Designing an antibody Fv against Hfq

Hfq is a bacterial RNA chaperone. The site on it is a patch of strands and adjoining loops that mixes charged and nonpolar side chains.

Target: MVKTKINIQDQYLNNVRREKAQVSVRLVSGVDLEGSLKAFDNFCVVLKSGDTYHLLYKHAIESVRPFTPLKKFEAIYENF

Starting design: VH: QVQLQESGPGLVAPSQSLSITCTVSGFSVKYKSVNWVRQPPGKGLEWLGMIFVNGNAVYNSALKSRLSISKDNSKSQVFLKMNSLHTDDTARYYCARIDFYGLAYWGQGTTLTVSS VL: DIVLTQSPASLSASVGETVTITCRASGNIDKYLAWYQQKQGKSPQLLVYYASKLEDGVPSRFSGSGSGTQYSLKINSLQPDDFGSYYCQHTYYAPFTFGGGTKLEIK

Folding the sequences together gives this model.
């Protein structure tokens, strides 16, 4: 077995955070928030929107989408 | 109610600079990005750029050396600046906001004529 | 940058006909495609977003479809109010480019 288990969520969120990407976050409520990802753990994401830090529970997040390509995301996909 | 309104000089000479203001209401540019689009007379729509909530901007690749987008959150204003104007820059200039992955809210636009 | 090739550039049709406008992207845009209607002298109005979702207040005779690089807008049972210009735009990654437009004239 040469493949390792990949946590796609953690790798995606780390790339968004490291590249300081501006993202749109769609909540399951239909609300869209814009900003940069500052931190996350297994349960939560911290989004800076303007001068405000939002603590968002992951179960309320439908998607996180950057406005520009993540430069290192292709390297992550190569492990699948 | 979301509204955007553009204001600009109307007529400028070639080689001069343009400044157009987008004034918004019903939402805050602190939390929502704003896009700029232009349309030359009788021609199609051209995306110019956008300003993110953090104040950084991205631009149309062909025009980026001449474009600058900035904002003043406290005044609810976004500014489009363009240097070294040509007659080809004659167009109607719009500001617009993305909602649900489309530009759902548009200003009425303001016409710029570049003529000597 | 993604280039959108929109066809046809112009189209004449009668009231009651069905027309289809196509938009081809130079690379995958993963359904991040919007359609706009523009009446002469007016701002563009969003019709369809995310390839197939109708904006609120848009008549159900409008429909969008497609995926990958190939997209279309269909207008069933054309009405006199439907004449004008139509544009596609991708919202995948900036720059968010537009197609060249389609002018729809009602006979």
């Amino acid at each position: 077995m040469v493949k390792t288990k990949i946590n796609i969520q953690d790798q995606y969120l780390n790339n968004v955070r490291r590249e300081k990407a501006q993202v749109s976050v769609r909540l399951v409520s239909g609300v869209d928030l814009e900003g940069s990802l500052k931190a996350f753990d297994n349960f939560c994401v911290v989004l800076k929107s303007g001068d405000t830090y939002h603590l968002l529970y992951k179960h309320a997040i439908e998607s996180v989408r950057p406005f520009t390509p993540l430069k290192k995301f292709e390297a992550i996909y190569e492990n699948f | 109610q979301v509204q955007l309104q553009e204001s600009g000089p109307g007529l400028v000479a070639p080689s001069q600079s343009l400044s157009i203001t987008c004034t918004v209401s019903g939402f805050s540019v602190k939390y929502k990005s704003v896009n700029w689009v232009r349309q030359p007379p009788g021609k199609g729509l051209e995306w110019l750029g956008m300003i993110f909530v953090n104040g950084n901007a991205v631009y149309n690749s062909a025009l980026k050396s001449r474009l600058s987008i900035s904002k003043d959150n406290s005044k609810s204003q976004v500014f489009l600046k363009m240097n070294s104007l040509h007659t080809d820059d004659t167009a109607r200039y719009y500001c617009a906001r993305i909602d649900f992955y489309g530009l759902a809210y548009w200003g009425q636009g303001t016409t710029l004529t570049v003529s000597s | 940058d993604i280039v959108l090739t929109q066809s046809p550039a112009s189209l004449s049709a009668s009231v009651g006909e069905t027309v289809t406008i196509t938009c081809r992207a130079s690379g995958n845009i993963d359904k991040y495609l919007a359609w706009y209607q523009q009446k002469q002298g007016k701002s563009p109005q969003l019709l369809v977003y995310y390839a197939s979702k109708l904006e609120d207040g848009v008549p159900s005779r409008f429909s969008g479809s497609g995926s990958g690089t190939q997209y279309s807008l269909k207008i069933n049972s054309l009405q006199p109010d439907d004449f004008g210009s139509y544009y596609c735009q991708h919202t995948y990654y900036a720059p968010f480019t537009f197609g060249g437009g389609t002018k729809l004239e009602i006979k």

Numbering runs sequentially along each chain, with no antibody scheme. Binder residues are marked VH or VL; unmarked residues belong to Hfq. All structures and binding effects are computed, not measured, and may be mistaken. Each mutant is made from the incumbent, the best design so far, and compared with it.

1. If we make VH F52Y and VL Y92E, do we lose affinity? Result: Yes, predicted affinity falls. VH Y52 still lies against Q22 and F67, and VL E92 keeps the backbone hydrogen bond to R65. VH K30 loses contact with G50, but the contacts offer no clear explanation.

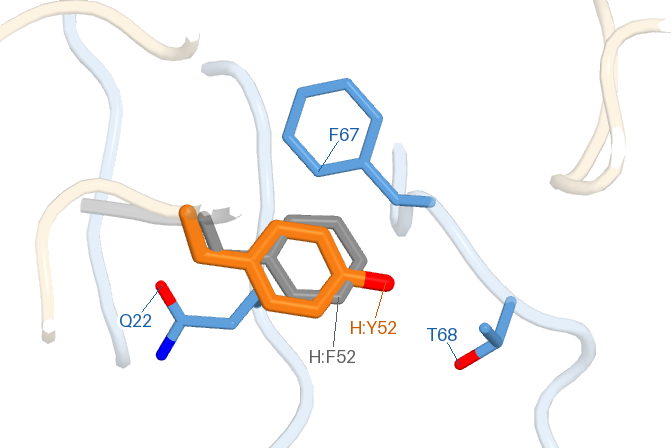
VH F52Y beside Q22, F67 and T68, with the old side chain gray, the new one orange and target residues blue. Throughout, dashed lines are the polar contacts of just the one model drawn; a bond that most other predictions lack is treated as absent in the text.

2. Is VH F52K with VL Y32F a gain, a loss or neutral? Result: A predicted loss. VL F32 still rests on R65, but VH K52 gives up the ring's contact with F67 and only grazes Q22 and T68. A flexible, charged chain probably suits this spot poorly, though either replacement could contribute.

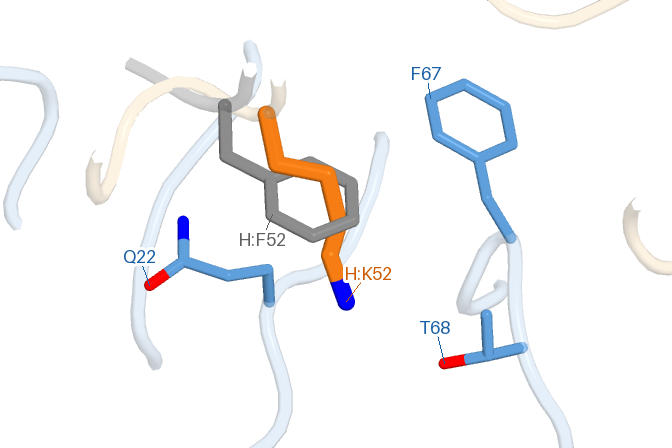
VH F52K beside Q22, F67 and T68.

3. Is VH S33N with VH F100L likely to hurt the interaction? Result: Yes, it likely hurts badly. The mutant cannot be placed reliably on Hfq. In the incumbent, VH S33 hydrogen-bonds to E34 through backbone and side chain, and VH F100 leans on R26. Disturbing either could be responsible.

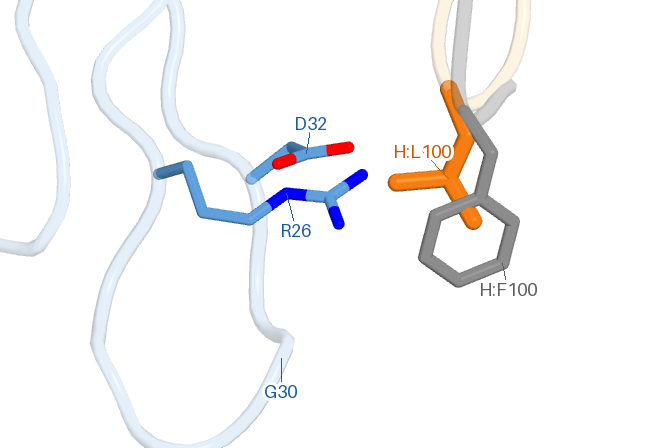
VH F100L laid onto the incumbent's pose, near R26, G30 and D32.

4. Should we expect VH K30S with VH F100R to leave binding intact, or change it? Result: Change it for the better, as modelled. VH S30 trades the lysine's salt bridge with D51 for a backbone-to-backbone hydrogen bond with G50, and VH Y31 gains contact with T52. VH R100 only brushes R26 and D32. The small serine may let CDR-H1 settle closer, but neither replacement is tested alone. This mutant becomes the incumbent.

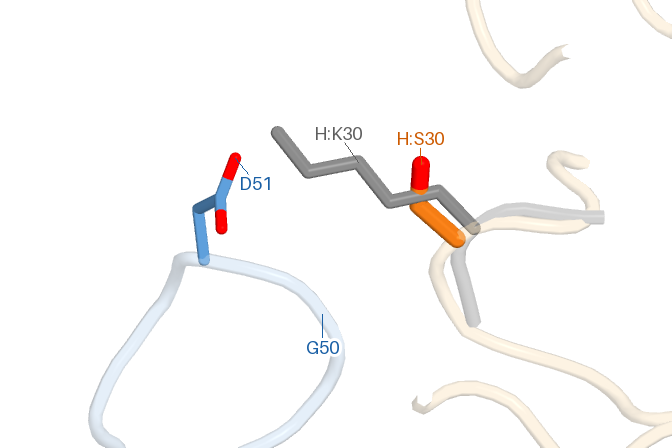
VH K30S beside G50 and D51.

5. Is VL A94L expected to keep, gain or lose binding? Result: Likely to keep it. The backbone hydrogen bond with F67 survives, and leucine adds contact with F67 and T68, while VH N54 loses Q22. The changes may offset each other, and the incumbent stays.

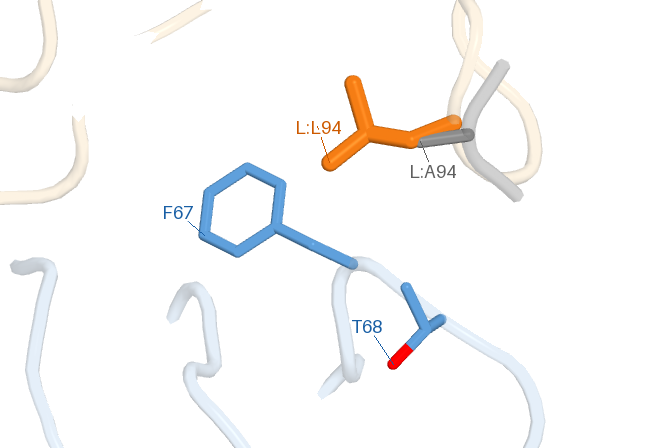
VL A94L beside F67 and T68.

6. Can VL A94L with VL F96Y out-bind the incumbent? Result: No, the prediction is a tie. Leucine again meets F67, which VL residue 96 barely reaches with or without a hydroxyl. Extra bulk here seems tolerated but unrewarded.

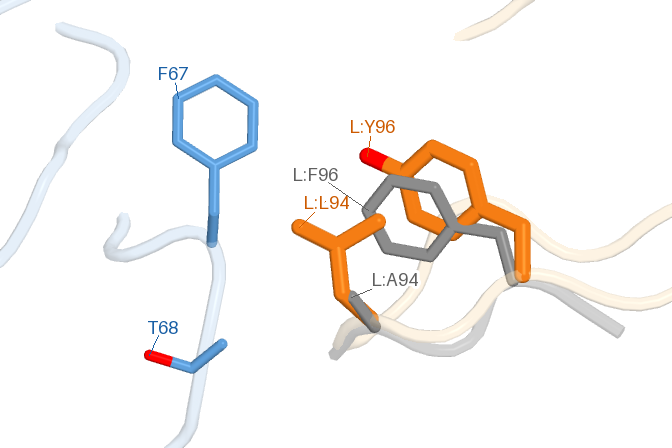
VL A94L and VL F96Y beside F67 and T68.

7. If we make VH N56D and VL Y92D, do we lose affinity? Result: No, predicted affinity is kept. VH residue 56 has no lasting target contact in either form. VL D92 adds a salt bridge to its backbone hydrogen bond with R65, yet the pair brings no net benefit and is dropped.

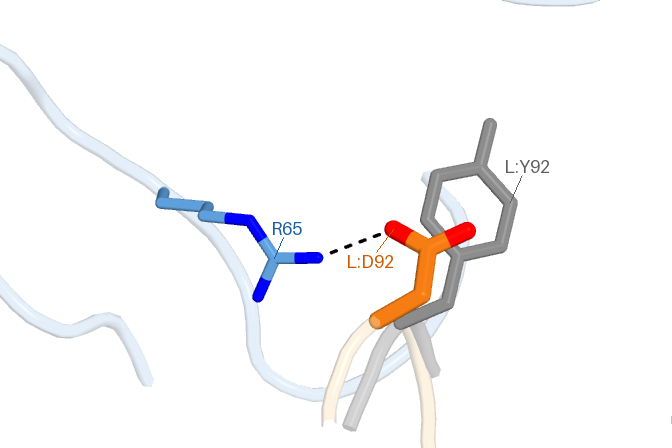
VL Y92D beside R65.

8. Is VH Y101D with VL Y92D a gain, a loss or neutral? Result: A predicted gain. VH Y101 only skims R26, S63 and R65, whereas VH D101 forms a salt bridge with R26. VL D92 again pairs with R65. Since the previous mutant had that pairing and only tied, the R26 bridge is the likelier cause. Both aspartates join the incumbent.

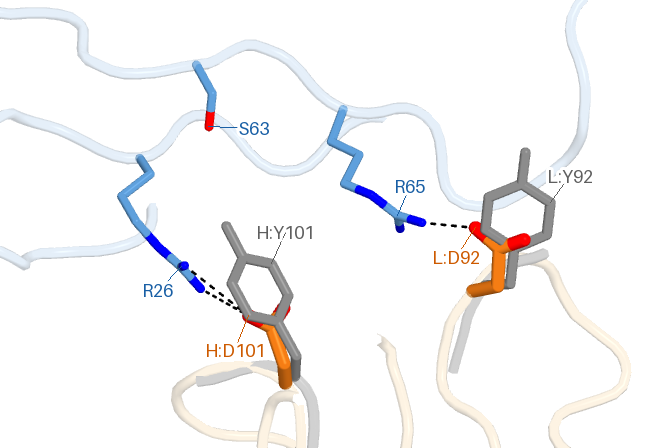
VL Y92D and VH Y101D among R26, S63 and R65.

9. Is VH F52N with VL Y32W likely to hurt the interaction? Result: Yes, the predicted damage is large. VH N52 keeps Q22 but loses F67. VL W32 still touches R65 but lacks the hydrogen bond that tyrosine makes in the incumbent, and the VL D92 salt bridge goes too. New polar contacts from VH N54 and VH D101 apparently cannot compensate.

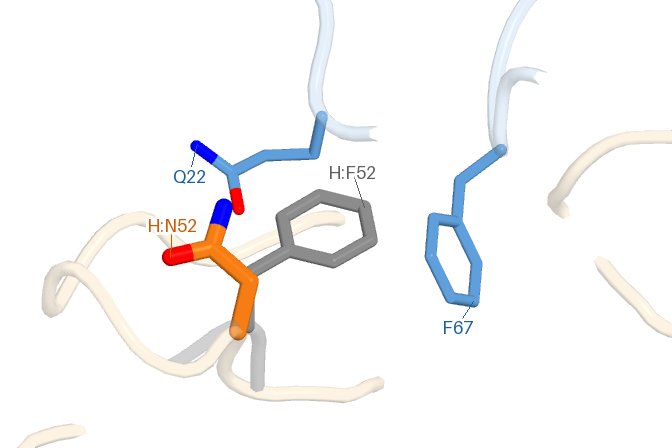
VH F52N beside Q22 and F67.

10. Should we expect VH S30R with VL T91S to leave binding intact, or change it? Result: Leave it intact, as modelled. VH R30 keeps the G50 backbone bond and restores a salt bridge with D51, while VL residue 91 stays in faint contact with R65. This suggests that the D51 bridge is worth little and that VH residue 30 need not be small.

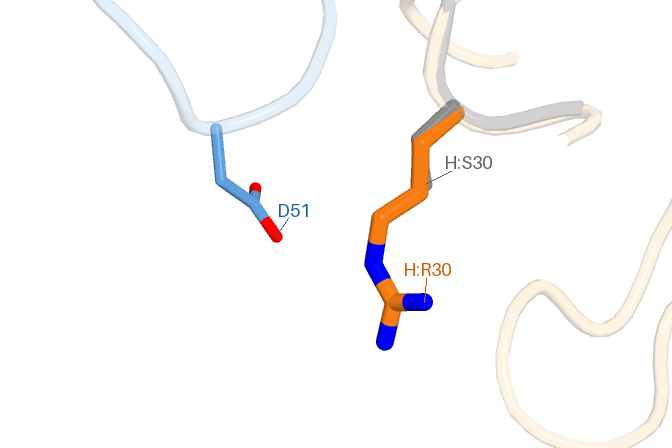
VH S30R beside D51.

11. Is VL A94L expected to keep, gain or lose binding in the present incumbent? Result: Likely to keep it. Leucine again preserves the backbone bond and touches F67 and T68. This time no contact is lost elsewhere, so the added packing itself seems to count for little.

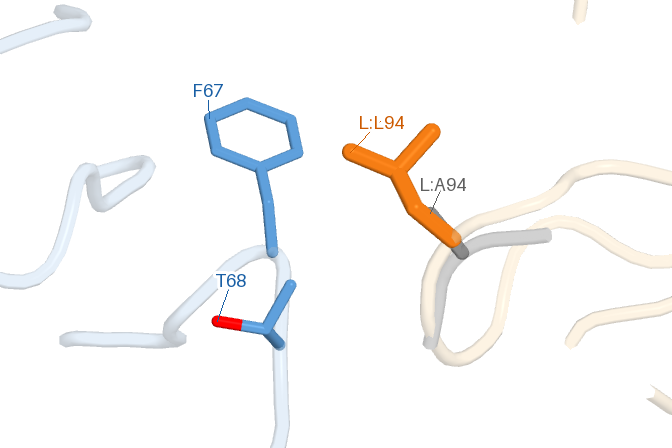
VL A94L beside F67 and T68.

12. Can VH F52W with VL Y32F out-bind the incumbent? Result: No, it is predicted to fall far short. No dependable binding arrangement emerges. Tryptophan may be too large beside Q22 and F67, and VL F32 lacks the hydroxyl for bonding to R65; their effects cannot be separated.

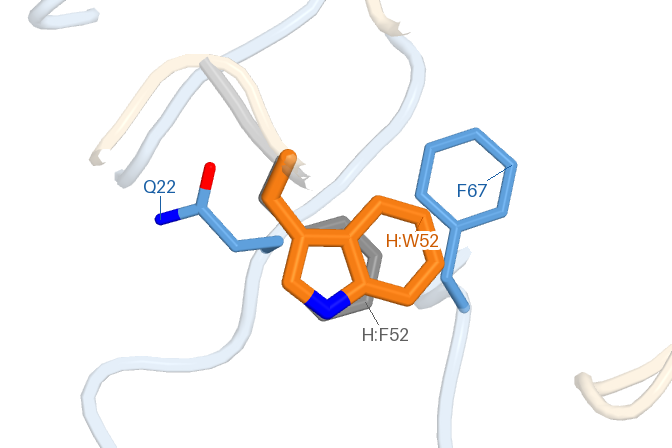
VH F52W beside Q22 and F67.

13. If we make VH Y31L and VH S33R, do we lose affinity? Result: Yes, predicted affinity falls sharply. The mutant's position on Hfq is uncertain. Leucine cannot reproduce the hydrogen bond from VH Y31 to T52. Arginine complements E34 in charge, but may not fit where VH S33 bonds to it at close range.

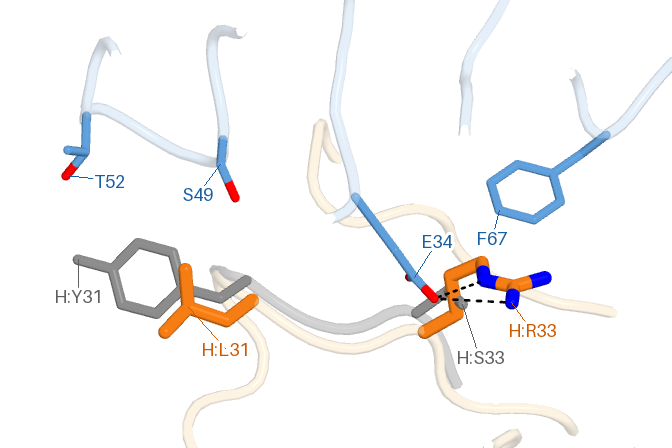
VH S33R and VH Y31L near E34, S49, T52 and F67.

14. Is VH L103R a gain, a loss or neutral? Result: A predicted gain. Neither side chain holds a steady contact with Hfq, so the effect appears indirect, perhaps through the shape of CDR-H3. VH R100 now touches and hydrogen-bonds to S24, although VH D99 approaches the like-charged E34 and VL D92 loses its salt bridge. This mutant becomes the incumbent.

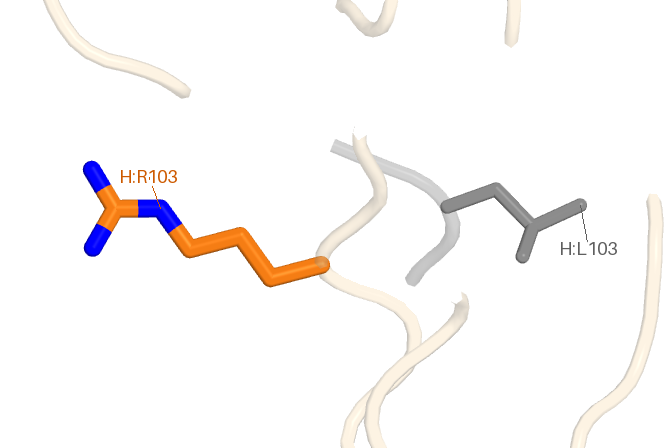
VH L103R with the old binder laid onto the new pose and no target residue near enough to draw.

15. Is VH R100N with VL A94N likely to hurt the interaction? Result: Yes, it likely hurts greatly. Despite sharing the charge of R65, VH R100 lies along R65 and F67 and hydrogen-bonds to the backbone of R65 and P66. The shorter asparagine keeps S24 but loses that reach, touching R26 and D32 instead. VH S30 and VH K32 also lose their bonds to the target backbone. New bonds from VL N94 to F67 and T68 seem insufficient to offset this.

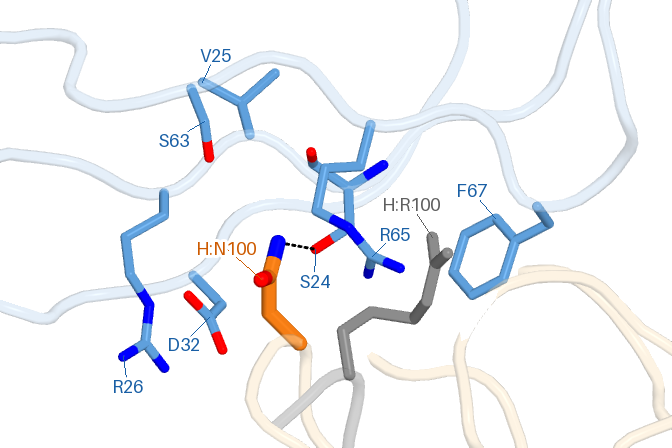
VH R100N among S24, R26, D32, R65 and F67.

16. Should we expect VH V58N to leave binding intact, or change it? Result: Leave it intact, as modelled. Valine and asparagine both sit just within reach of T68, so polarity at this fringe position probably matters little.

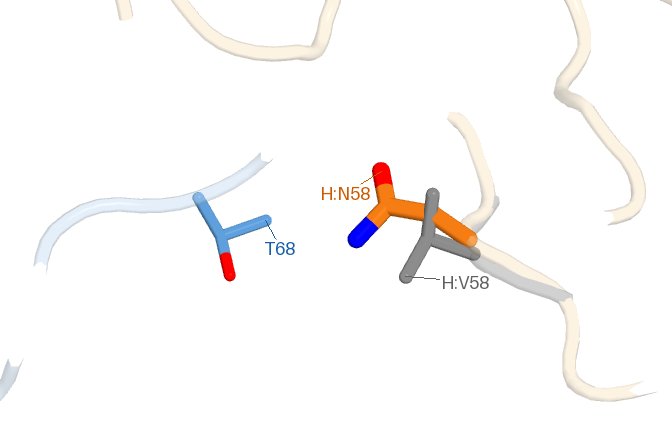
VH V58N beside T68.

17. Is VH D101A with VL A94G expected to keep, gain or lose binding? Result: Likely to lose much of it. Alanine removes the R26 salt bridge. Glycine keeps the F67 backbone bond but may loosen CDR-L3. VH R100, VL Y32 and VL T91 lose hydrogen bonds to R65, and new salt bridges to it from VL D30 and VL D92 do not appear to make up the difference.

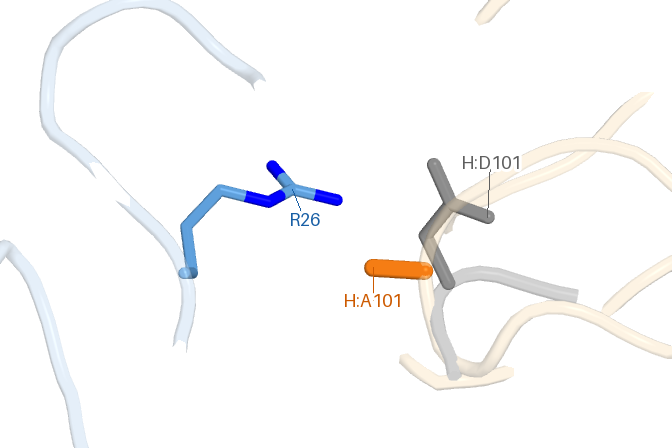
VH D101A beside R26.

The best design is mutant 14, which carries VH K30S, VH F100R, VH Y101D, VH L103R and VL Y92D. Its interface is modelled with confidence, and it is predicted to bind far better than the start.

Final design: VH: QVQLQESGPGLVAPSQSLSITCTVSGFSVSYKSVNWVRQPPGKGLEWLGMIFVNGNAVYNSALKSRLSISKDNSKSQVFLKMNSLHTDDTARYYCARIDRDGRAYWGQGTTLTVSS VL: DIVLTQSPASLSASVGETVTITCRASGNIDKYLAWYQQKQGKSPQLLVYYASKLEDGVPSRFSGSGSGTQYSLKINSLQPDDFGSYYCQHTDYAPFTFGGGTKLEIK

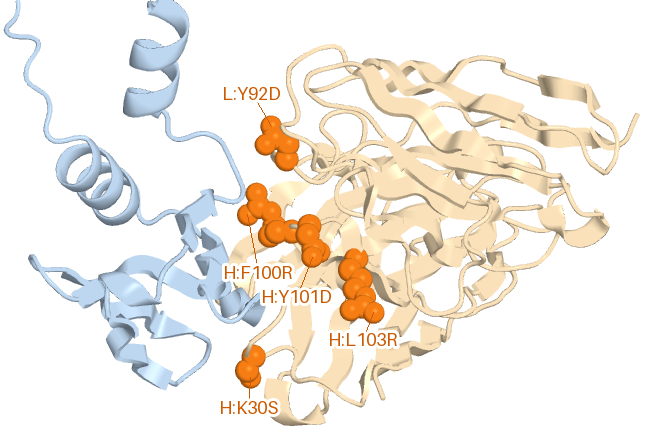
The final complex, with Hfq pale blue, the binder pale orange and side chains that differ from the start as orange spheres.

What does Hfq want from a binder? The predictions favor an acid at VH 101 facing R26, and a long hydrogen-bonding arginine at VH 100 spanning S24 and the R65 to F67 stretch. Arginine at VH 103 seems to help indirectly. They also favor keeping VH F52 against Q22 and F67, the small hydroxyl of VH S33 at E34, VH Y31 at T52 and VL Y32 at R65. Backbone bonds from VH 30 to G50 and VL 94 to F67 tolerate more than one side chain.

Extra bulk at VL 94 and salt bridges to D51 or R65 bring no clear predicted benefit. Avoid replacing VH F52, enlarging VH S33, shortening VH R100 or removing the charge of VH D101, remembering that each of these cautions rests on paired replacements.